The target was small ribosomal subunit protein bS6m from Asteroidea.

Target sequence: MPGYEMALIMRVMKRSDLIEAVKRSVGAVIEQGGIVKKLENLGEKRLPYQMNVHAQKFTRGHYFVLEFDSPPNTLASLQEYLHRDVDVIKPTILNRETETREPPPCPGPYTGRYSTPEKSVRNPGKIRRDVKLDDLSK

Starting minibinder, 75 residues: SSEEERSRIVLETNFEFFKEFVEEYIENGDEIAEIVAEAFYEVIIRQGNISPEMREEFEELYRIFQEEKEKRKRN

A model of the two together, with the target as the first chain:
């Protein structure tokens, strides 16, 4: 099963409600046949912009990152389920870097031998075109 | 069937991670481990596709987990 990361931005709420909301999100992954591998609490943060969701405005959220494996055909329903949860501001599913493309070593670089070494190798695990959950245009 | 076998493998794999989360909680009281362990228990109990032997192991580990939670609340 392919591996994914999900960034969950939760509504800022009291601890007991937050725990319940996170449990629902983790449980949804398990119910759809996923394997939950890791959950990280990134804490309360300001949002990069004001979000208007569930008929409310948010400027802060509580961030979590969930690492899981799942059948690709379940991601769309998983994201739809989480998107409808009033305590979830935004679920974002990214493919893990399982297909990380190694940058080619300077295999004939652009200008010569004294090119600046590439230090900013990015293997972001960003959304791949085949991630069905990110295709909301159905 | 192969679908039933796949579901069993997924369940067993999730159980191994559940054990790791419980161990993490027992060792250092990690709140994330607590949340994930609770989520596993609630989902697994509802699914009904768990053998009696695995259910017994789940319940025993969950009981240990709950005892540790009560101990930490008193401290």
């Amino acid at each position: 099963m392919p591996g994914y990361e999900m960034a969950l931005i939760m509504r800022v709420m009291k601890r007991s409600d937050l725990i319940e909301a996170v449990k629902r999100s983790v449980g949804a992954v398990i119910e759809q046949g996923g394997i939950v591998k890791k959950l990280e609490n990134l804490g309360e943060k300001r949002l990069p912009y004001q979000m208007n969701v569930h008929a409310q405005k948010f400027t802060r959220g509580h961030y979590f990152v969930l690492e899981f494996d799942s059948p690709p055909n379940t991601l769309a329903s998983l994201q739809e389920y989480l998107h409808r949860d009033v305590d979830v501001i935004k679920p974002t599913i990214l493919n893990r870097e399982t297909e990380t493309r190694e940058p080619p070593p300077c295999p004939g670089p652009y200008t010569g031998r004294y090119s600046t070494p590439e230090k900013s190798v990015r293997n972001p695990g960003k959304i791949r075109r085949d991630v069905k959950l990110d295709d909301l245009s159905k | 069937s192969s679908e039933e076998e796949r579901s069993r493998i997924v369940l067993e794999t999730n159980f191994e991670f559940f054990k790791e989360f419980v161990e993490e909680y027992i060792e250092n009281g990690d709140e994330i481990a607590e949340i994930v362990a609770e989520a596993f228990y609630e989902v697994i109990i509802r699914q009904g596709n768990i053998s009696p032997e695995m259910r017994e192991e789940f319940e025993e580990l969950y009981r240990i987990f709950q005892e540790e939670k009560e101990k930490r609340k008193r401290n």

All structures and binding effects described here were computed rather than measured.

## Design 1: positions 32 and 42

I to V at position 32 and E to L at position 42, applied to the starting binder, yielded a looser predicted binder. In the binder's second helix, V32 still touched target L39 and N41 but no longer reached F64, while L42 gave up a salt bridge to target K23. Either loss could have mattered, and the starting sequence remained the working design.

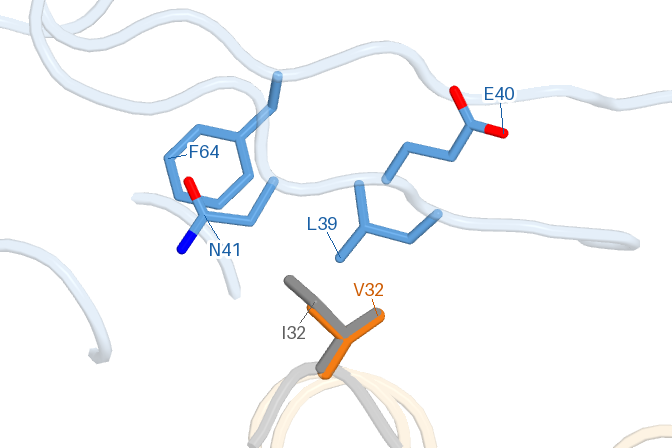
I to V at position 32 beside target L39, N41 and F64, with the old side chain gray, the new one orange and target residues blue. In every panel, a dashed line is a polar contact in that particular model; the text counts only contacts that most of the models share.

## Design 2: positions 31 and 39

The computed binding call for E to Q at position 31 with A to G at position 39 was a loss. Q31 lost the salt bridge to target R15. The binder also sat differently: A39 had rested against target K23 and V26, whereas G39 formed a backbone hydrogen bond with target L39. Glycine's flexibility may have unsettled the helix.

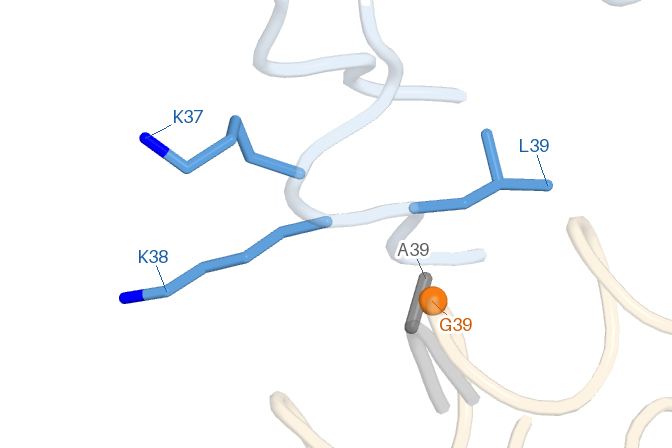
A to G at position 39 near target K37, K38 and L39, with the earlier binder overlaid on the new pose.

## Design 3: positions 17 and 43

The variant with F to V at position 17 and V to L at position 43 was predicted to bind far worse. F17 had covered target I35 and K37, and V43 had fitted against target G27, I30 and E31. The new binder could not be placed reliably, perhaps because it lost an aromatic surface, crowded the target helix, or both.

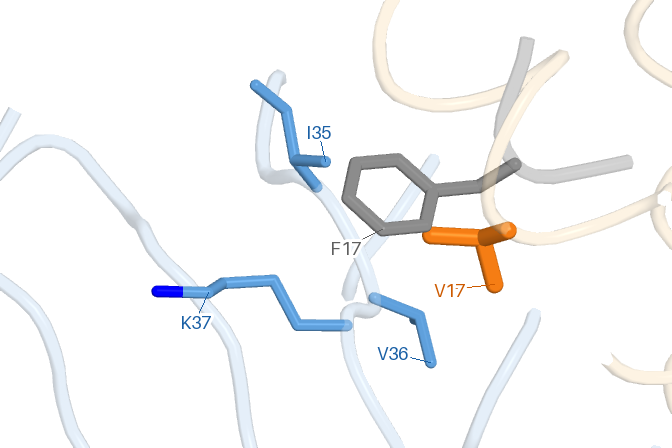
F to V at position 17, with target I35, V36 and K37.

## Design 4: positions 39 and 40

A to F at position 39 and F to N at position 40 yielded a much looser modelled binder, with no dependable binding arrangement. A39 had lain against target K23 and V26, where a ring might not fit. F40 had covered target I30 and V36, a hydrophobic patch probably ill suited to polar asparagine.

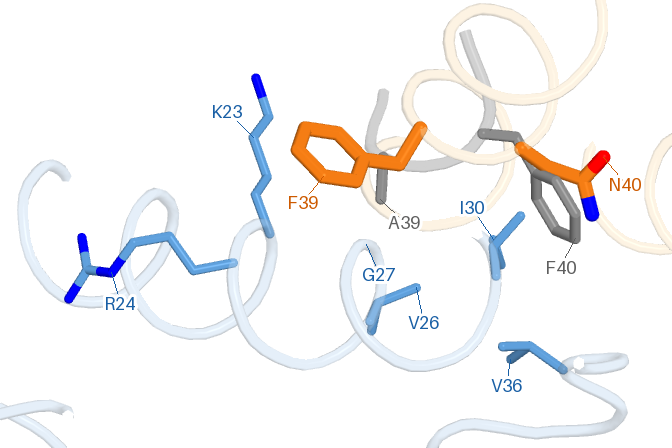
A to F at position 39 and F to N at position 40, with target K23, V26, I30 and V36.

## Design 5: positions 39 and 46

For A to K at position 39 with R to K at position 46, the prediction was a large loss, and no convincing complex emerged. R46 had formed a salt bridge with target E31, and lysine preserved its charge. The likelier problem, though not isolated, was a long side chain in alanine's place beside target K23 and V26.

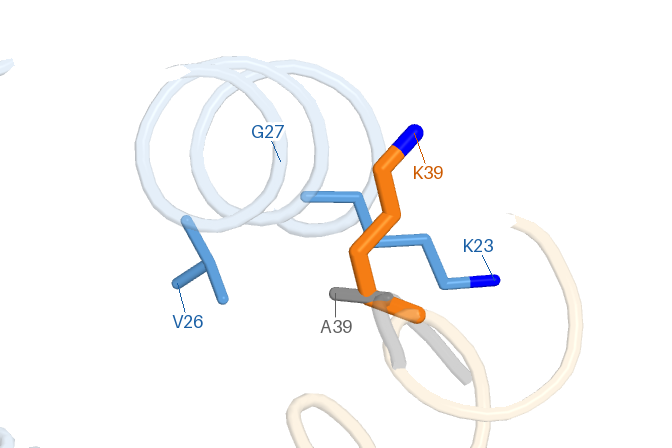
A to K at position 39, with target K23, V26 and G27.

## Design 6: positions 10 and 43

With V to M at position 10 and V to F at position 43, the binder was expected to bind far worse. V10 had touched target I35, and V43 had sat over target G27, I30 and E31. The new placement was uncertain, but a ring plausibly obstructed the close approach that a target glycine allows.

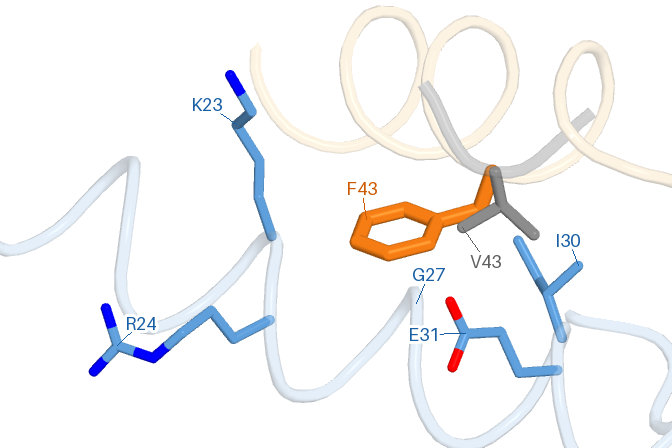
V to F at position 43, with target K23, G27, I30 and E31.

## Design 7: positions 35 and 43

I to M at position 35 and V to I at position 43 gave a far weaker predicted binder. Binder I35 had nestled against target I19 and V22, and V43 against target G27, I30 and E31. No reliable arrangement remained. Since both substitutions stayed hydrophobic, shape probably mattered along this target helix.

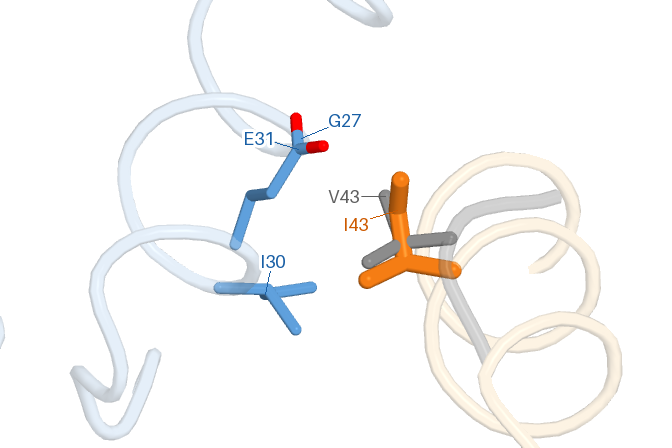
V to I at position 43, with target G27, I30 and E31.

## Design 8: positions 14 and 21

The modelled result of N to V at position 14 with F to L at position 21 was a large loss, leaving the binder's placement unresolved. N14 had hydrogen bonded to the backbone of target G34 and V36, which a valine side chain cannot do. F21 had leaned on target K37, so losing its ring may also have contributed.

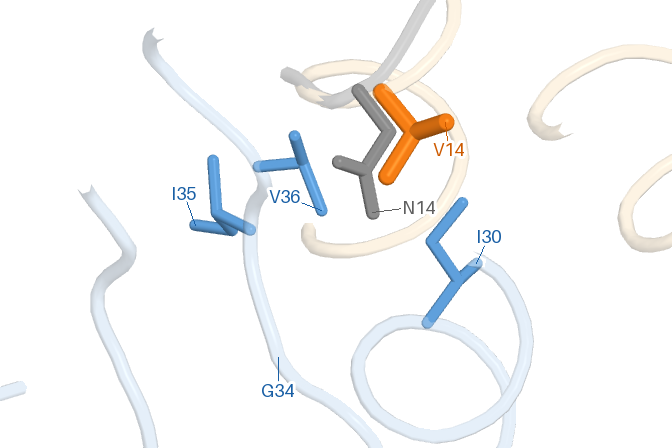
N to V at position 14 near target G34, I35 and V36, with the variant overlaid on the earlier pose.

## Design 9: positions 36 and 60

The variant carrying V to L at position 36 and E to R at position 60 was predicted to bind better. Binder V36 had touched only target L39, whereas leucine also reached target V26, plausibly filling hydrophobic space between the target's strand and helix. Position 60, in the third helix, made no lasting target contact in either form. Both substitutions entered the working design.

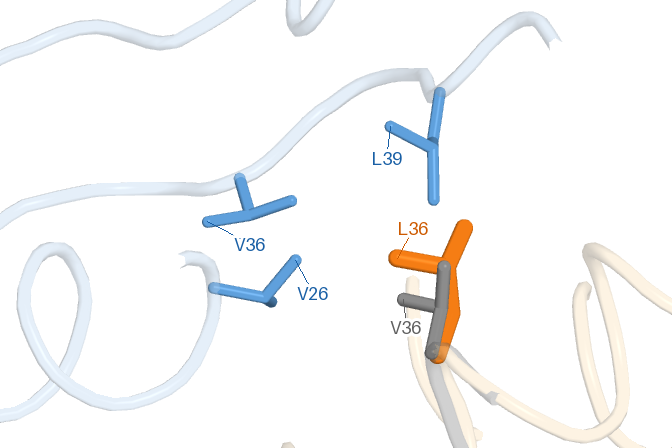
V to L at position 36 near target V26, V36 and L39, with the earlier binder overlaid on the new pose.

## Design 10: positions 43 and 49

V to I at position 43 and N to L at position 49, applied to this new working design, yielded a looser predicted binder. I43 kept target G27 and I30 but lost E31, suggesting a poorer fit. Loop position 49 had no consistent target partner before or after. Binder E38 gained a salt bridge to target K23, apparently without compensating.

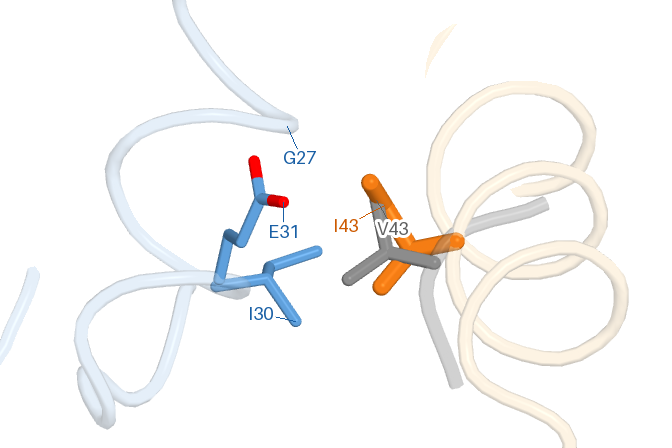
V to I at position 43, beside target G27, I30 and E31.

## Design 11: positions 23 and 65

The computed call for E to R at position 23 with F to H at position 65 was a gain, and both were carried forward. Neither position held a stable target contact before or after. Elsewhere, binder E38 gained a salt bridge to target K23 and binder I35 lost touch with target V22. These contacts did not clearly explain the gain.

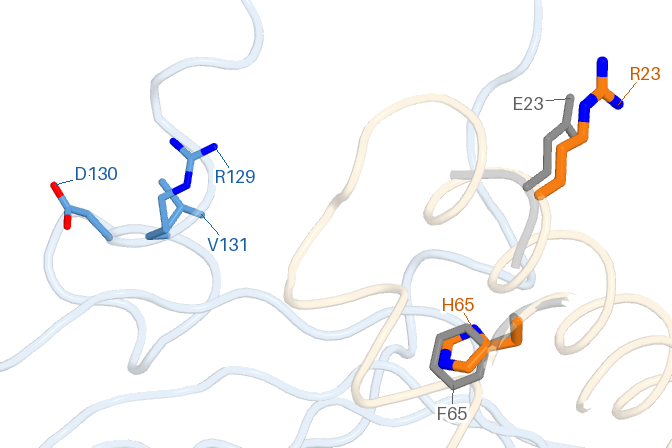
E to R at position 23 and F to H at position 65, with target R129, D130 and V131.

## Design 12: positions 17 and 34

With F to Y at position 17 and E to M at position 34, the binder was expected to bind better. Y17 preserved the ring's contacts with target I35 and K37. E34 had lacked a regular partner, whereas M34 reached target I19, and binder I35 regained target V22. The broader hydrophobic contact may have helped. Both substitutions joined the working design.

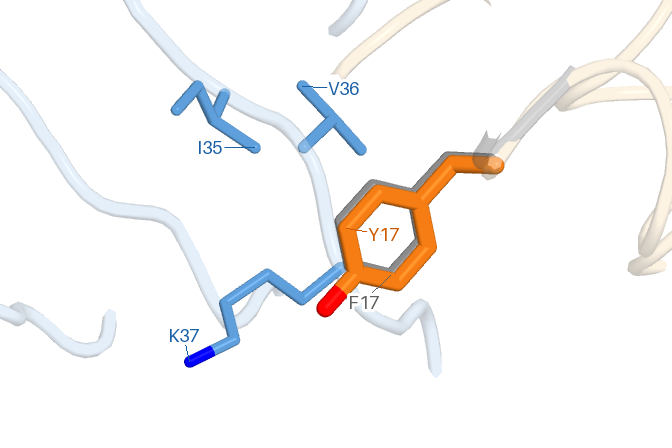
F to Y at position 17 near target I35, V36 and K37, with the earlier binder overlaid on the new pose.

## Design 13: positions 10 and 36

V to T at position 10 and L to E at position 36 produced a weaker modelled binder. T10 still touched target I35. E36 kept target L39 and hydrogen bonded to its backbone, but lost target V26, while binder F40 lost target V36. Placing a charge among hydrophobic residues probably cost more than the new bond returned.

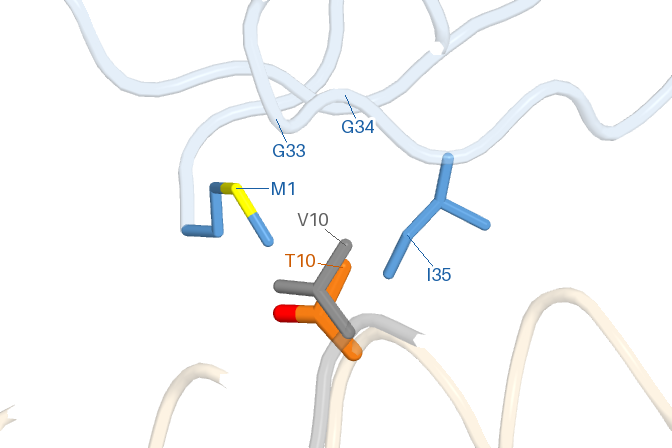
V to T at position 10, with target M1, G34 and I35.

## Design 14: positions 13 and 32

For T to V at position 13 with I to F at position 32, the prediction was a large loss. V13 retained target I35, and F32 retained target L39 and N41. Binder F21 and L36 even gained contacts with target K37 and K38, respectively, so the contacts left this result unexplained.

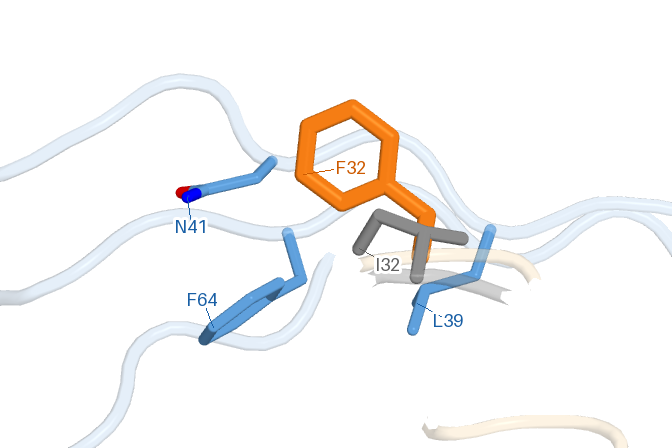
I to F at position 32, with target L39, N41 and F64.

## Design 15: positions 31 and 43

The variant with E to Q at position 31 and V to A at position 43 was predicted to bind about as well as the working design, which stayed unchanged. Q31 replaced the salt bridge to target R15 with a hydrogen bond. A43 kept target I30 while losing G27 and E31. Position 43 seemed to tolerate shrinking more readily than growing.

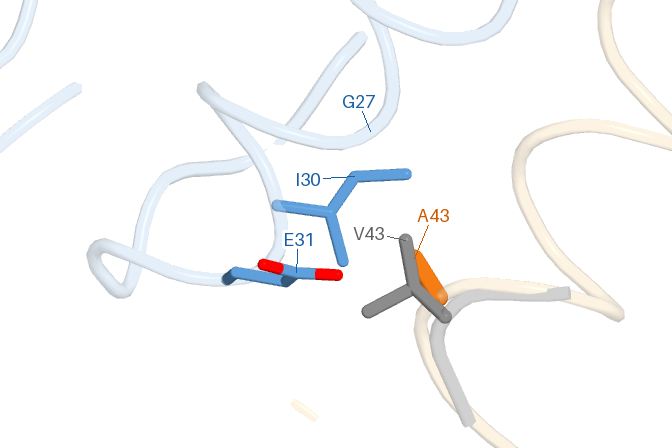
V to A at position 43, with target G27, I30 and E31.

## Design 16: positions 10 and 31

V to L at position 10 and E to Y at position 31 yielded a looser computed binder. L10 touched target M1 in addition to I35. Y31 lay against target R15 and I19, but the salt bridge to R15 was gone. The extra packing may not have repaid the loss of that charge pair.

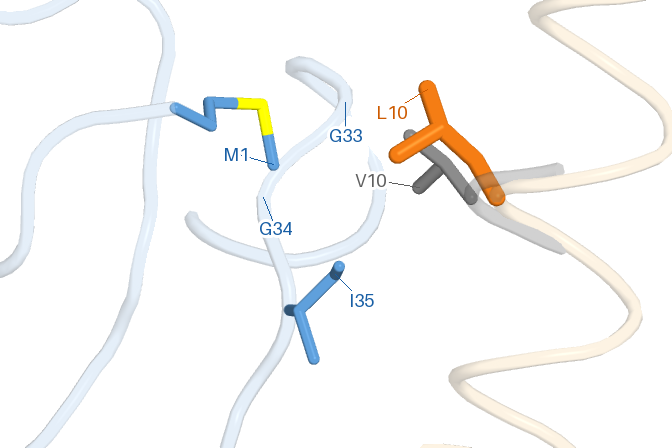
V to L at position 10, with target M1, G34 and I35.

## Design 17: positions 21 and 36

The predicted call for F to L at position 21 with L to N at position 36 was a large loss. F21 had only grazed target V36 and K37, and L21 made no regular contact. N36 surrendered leucine's packing against target V26 and L39, while binder N14 lost its hydrogen bond to target G34 and its contact with target I35. Removing the hydrophobic side chain at 36 was the likelier cause.

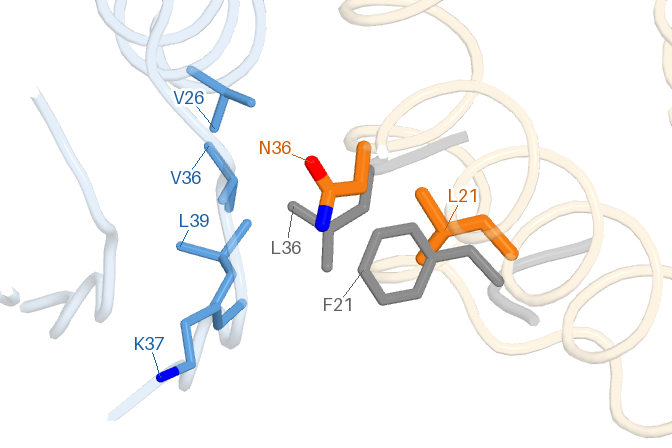
L to N at position 36 and F to L at position 21, with target V26, V36, K37 and L39.

## Design 18: positions 32 and 40

With I to T at position 32 and F to I at position 40, the binder was predicted to bind better, and both were kept. T32 still touched target L39 and N41 and added a hydrogen bond to the L39 backbone. I40 retained target I30 and V36. Binder F21, I35 and L36 gained target K37, L39 and V36, respectively, although A39 lost target K23. The smaller side chains may have let the binder settle closer.

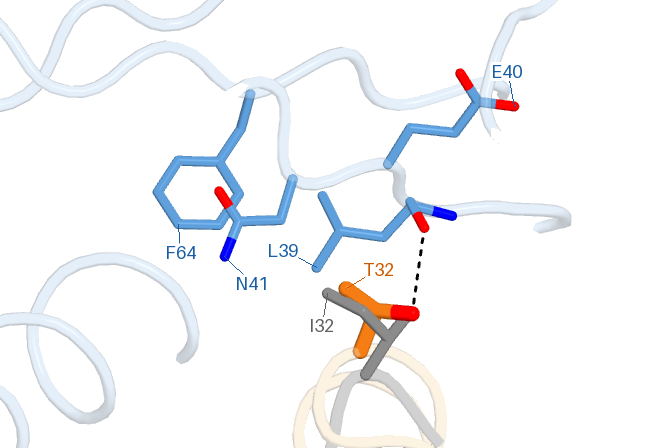
I to T at position 32, with target L39, N41 and F64.

## Design 19: positions 39 and 50

A to T at position 39 and I to L at position 50 yielded a binder predicted to be roughly equivalent to the working design, and neither was adopted. T39 touched target V26 as alanine had, and loop position 50 remained without a stable partner. Binder M34 lost target I19 and binder I35 lost target V22 and K23, at no evident cost.

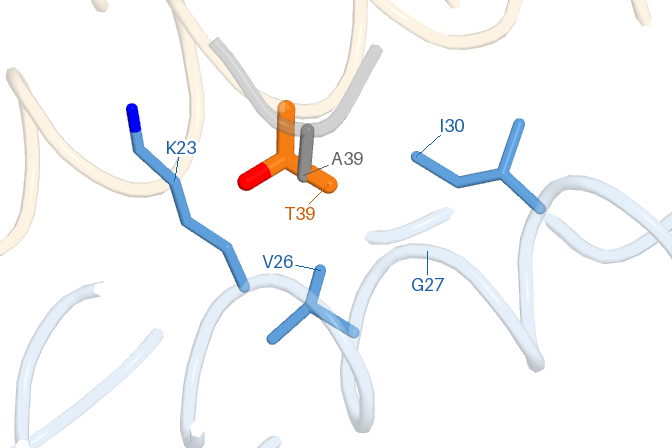
A to T at position 39, with target K23, V26, G27 and I30.

## What the predictions favored

Design 18 was the best overall and was predicted to bind far better than the start. It combined the substitutions from designs 9, 11, 12 and 18.

Final sequence: SSEEERSRIVLETNFEYFKEFVREYIENGDETAMILAEAIYEVIIRQGNISPEMREEFERLYRIHQEEKEKRKRN

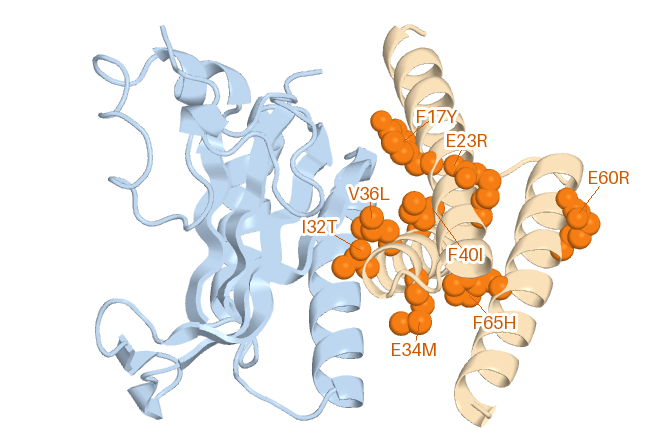
The final complex, with the target pale blue, the binder pale orange and side chains that differ from the start as orange spheres.

Because substitutions came in pairs, preferences at single positions remained inferences. Along the target strand at I35 to K37, the predictions favored a first helix with V10 and T13 for packing, N14 for backbone hydrogen bonds, and aromatic rings at 17 and 21.

In the second helix, they favored hydrophobic M34, I35, L36 and I40 against target I19, V22, V26, I30, V36 and L39, with T32 bonding to the target L39 backbone. Complementary charges bordered this patch: binder E31 met target R15, binder E38 and E42 met target K23, and binder R46 met target E31.

The predictions disfavored designs with polar or charged residues at 36, a ring at 32, or no hydrogen bonding side chain at 14. Facing the target helix around G27, they favored compact side chains: alanine or threonine at 39 rather than glycine, lysine or phenylalanine, and nothing larger than valine at 43.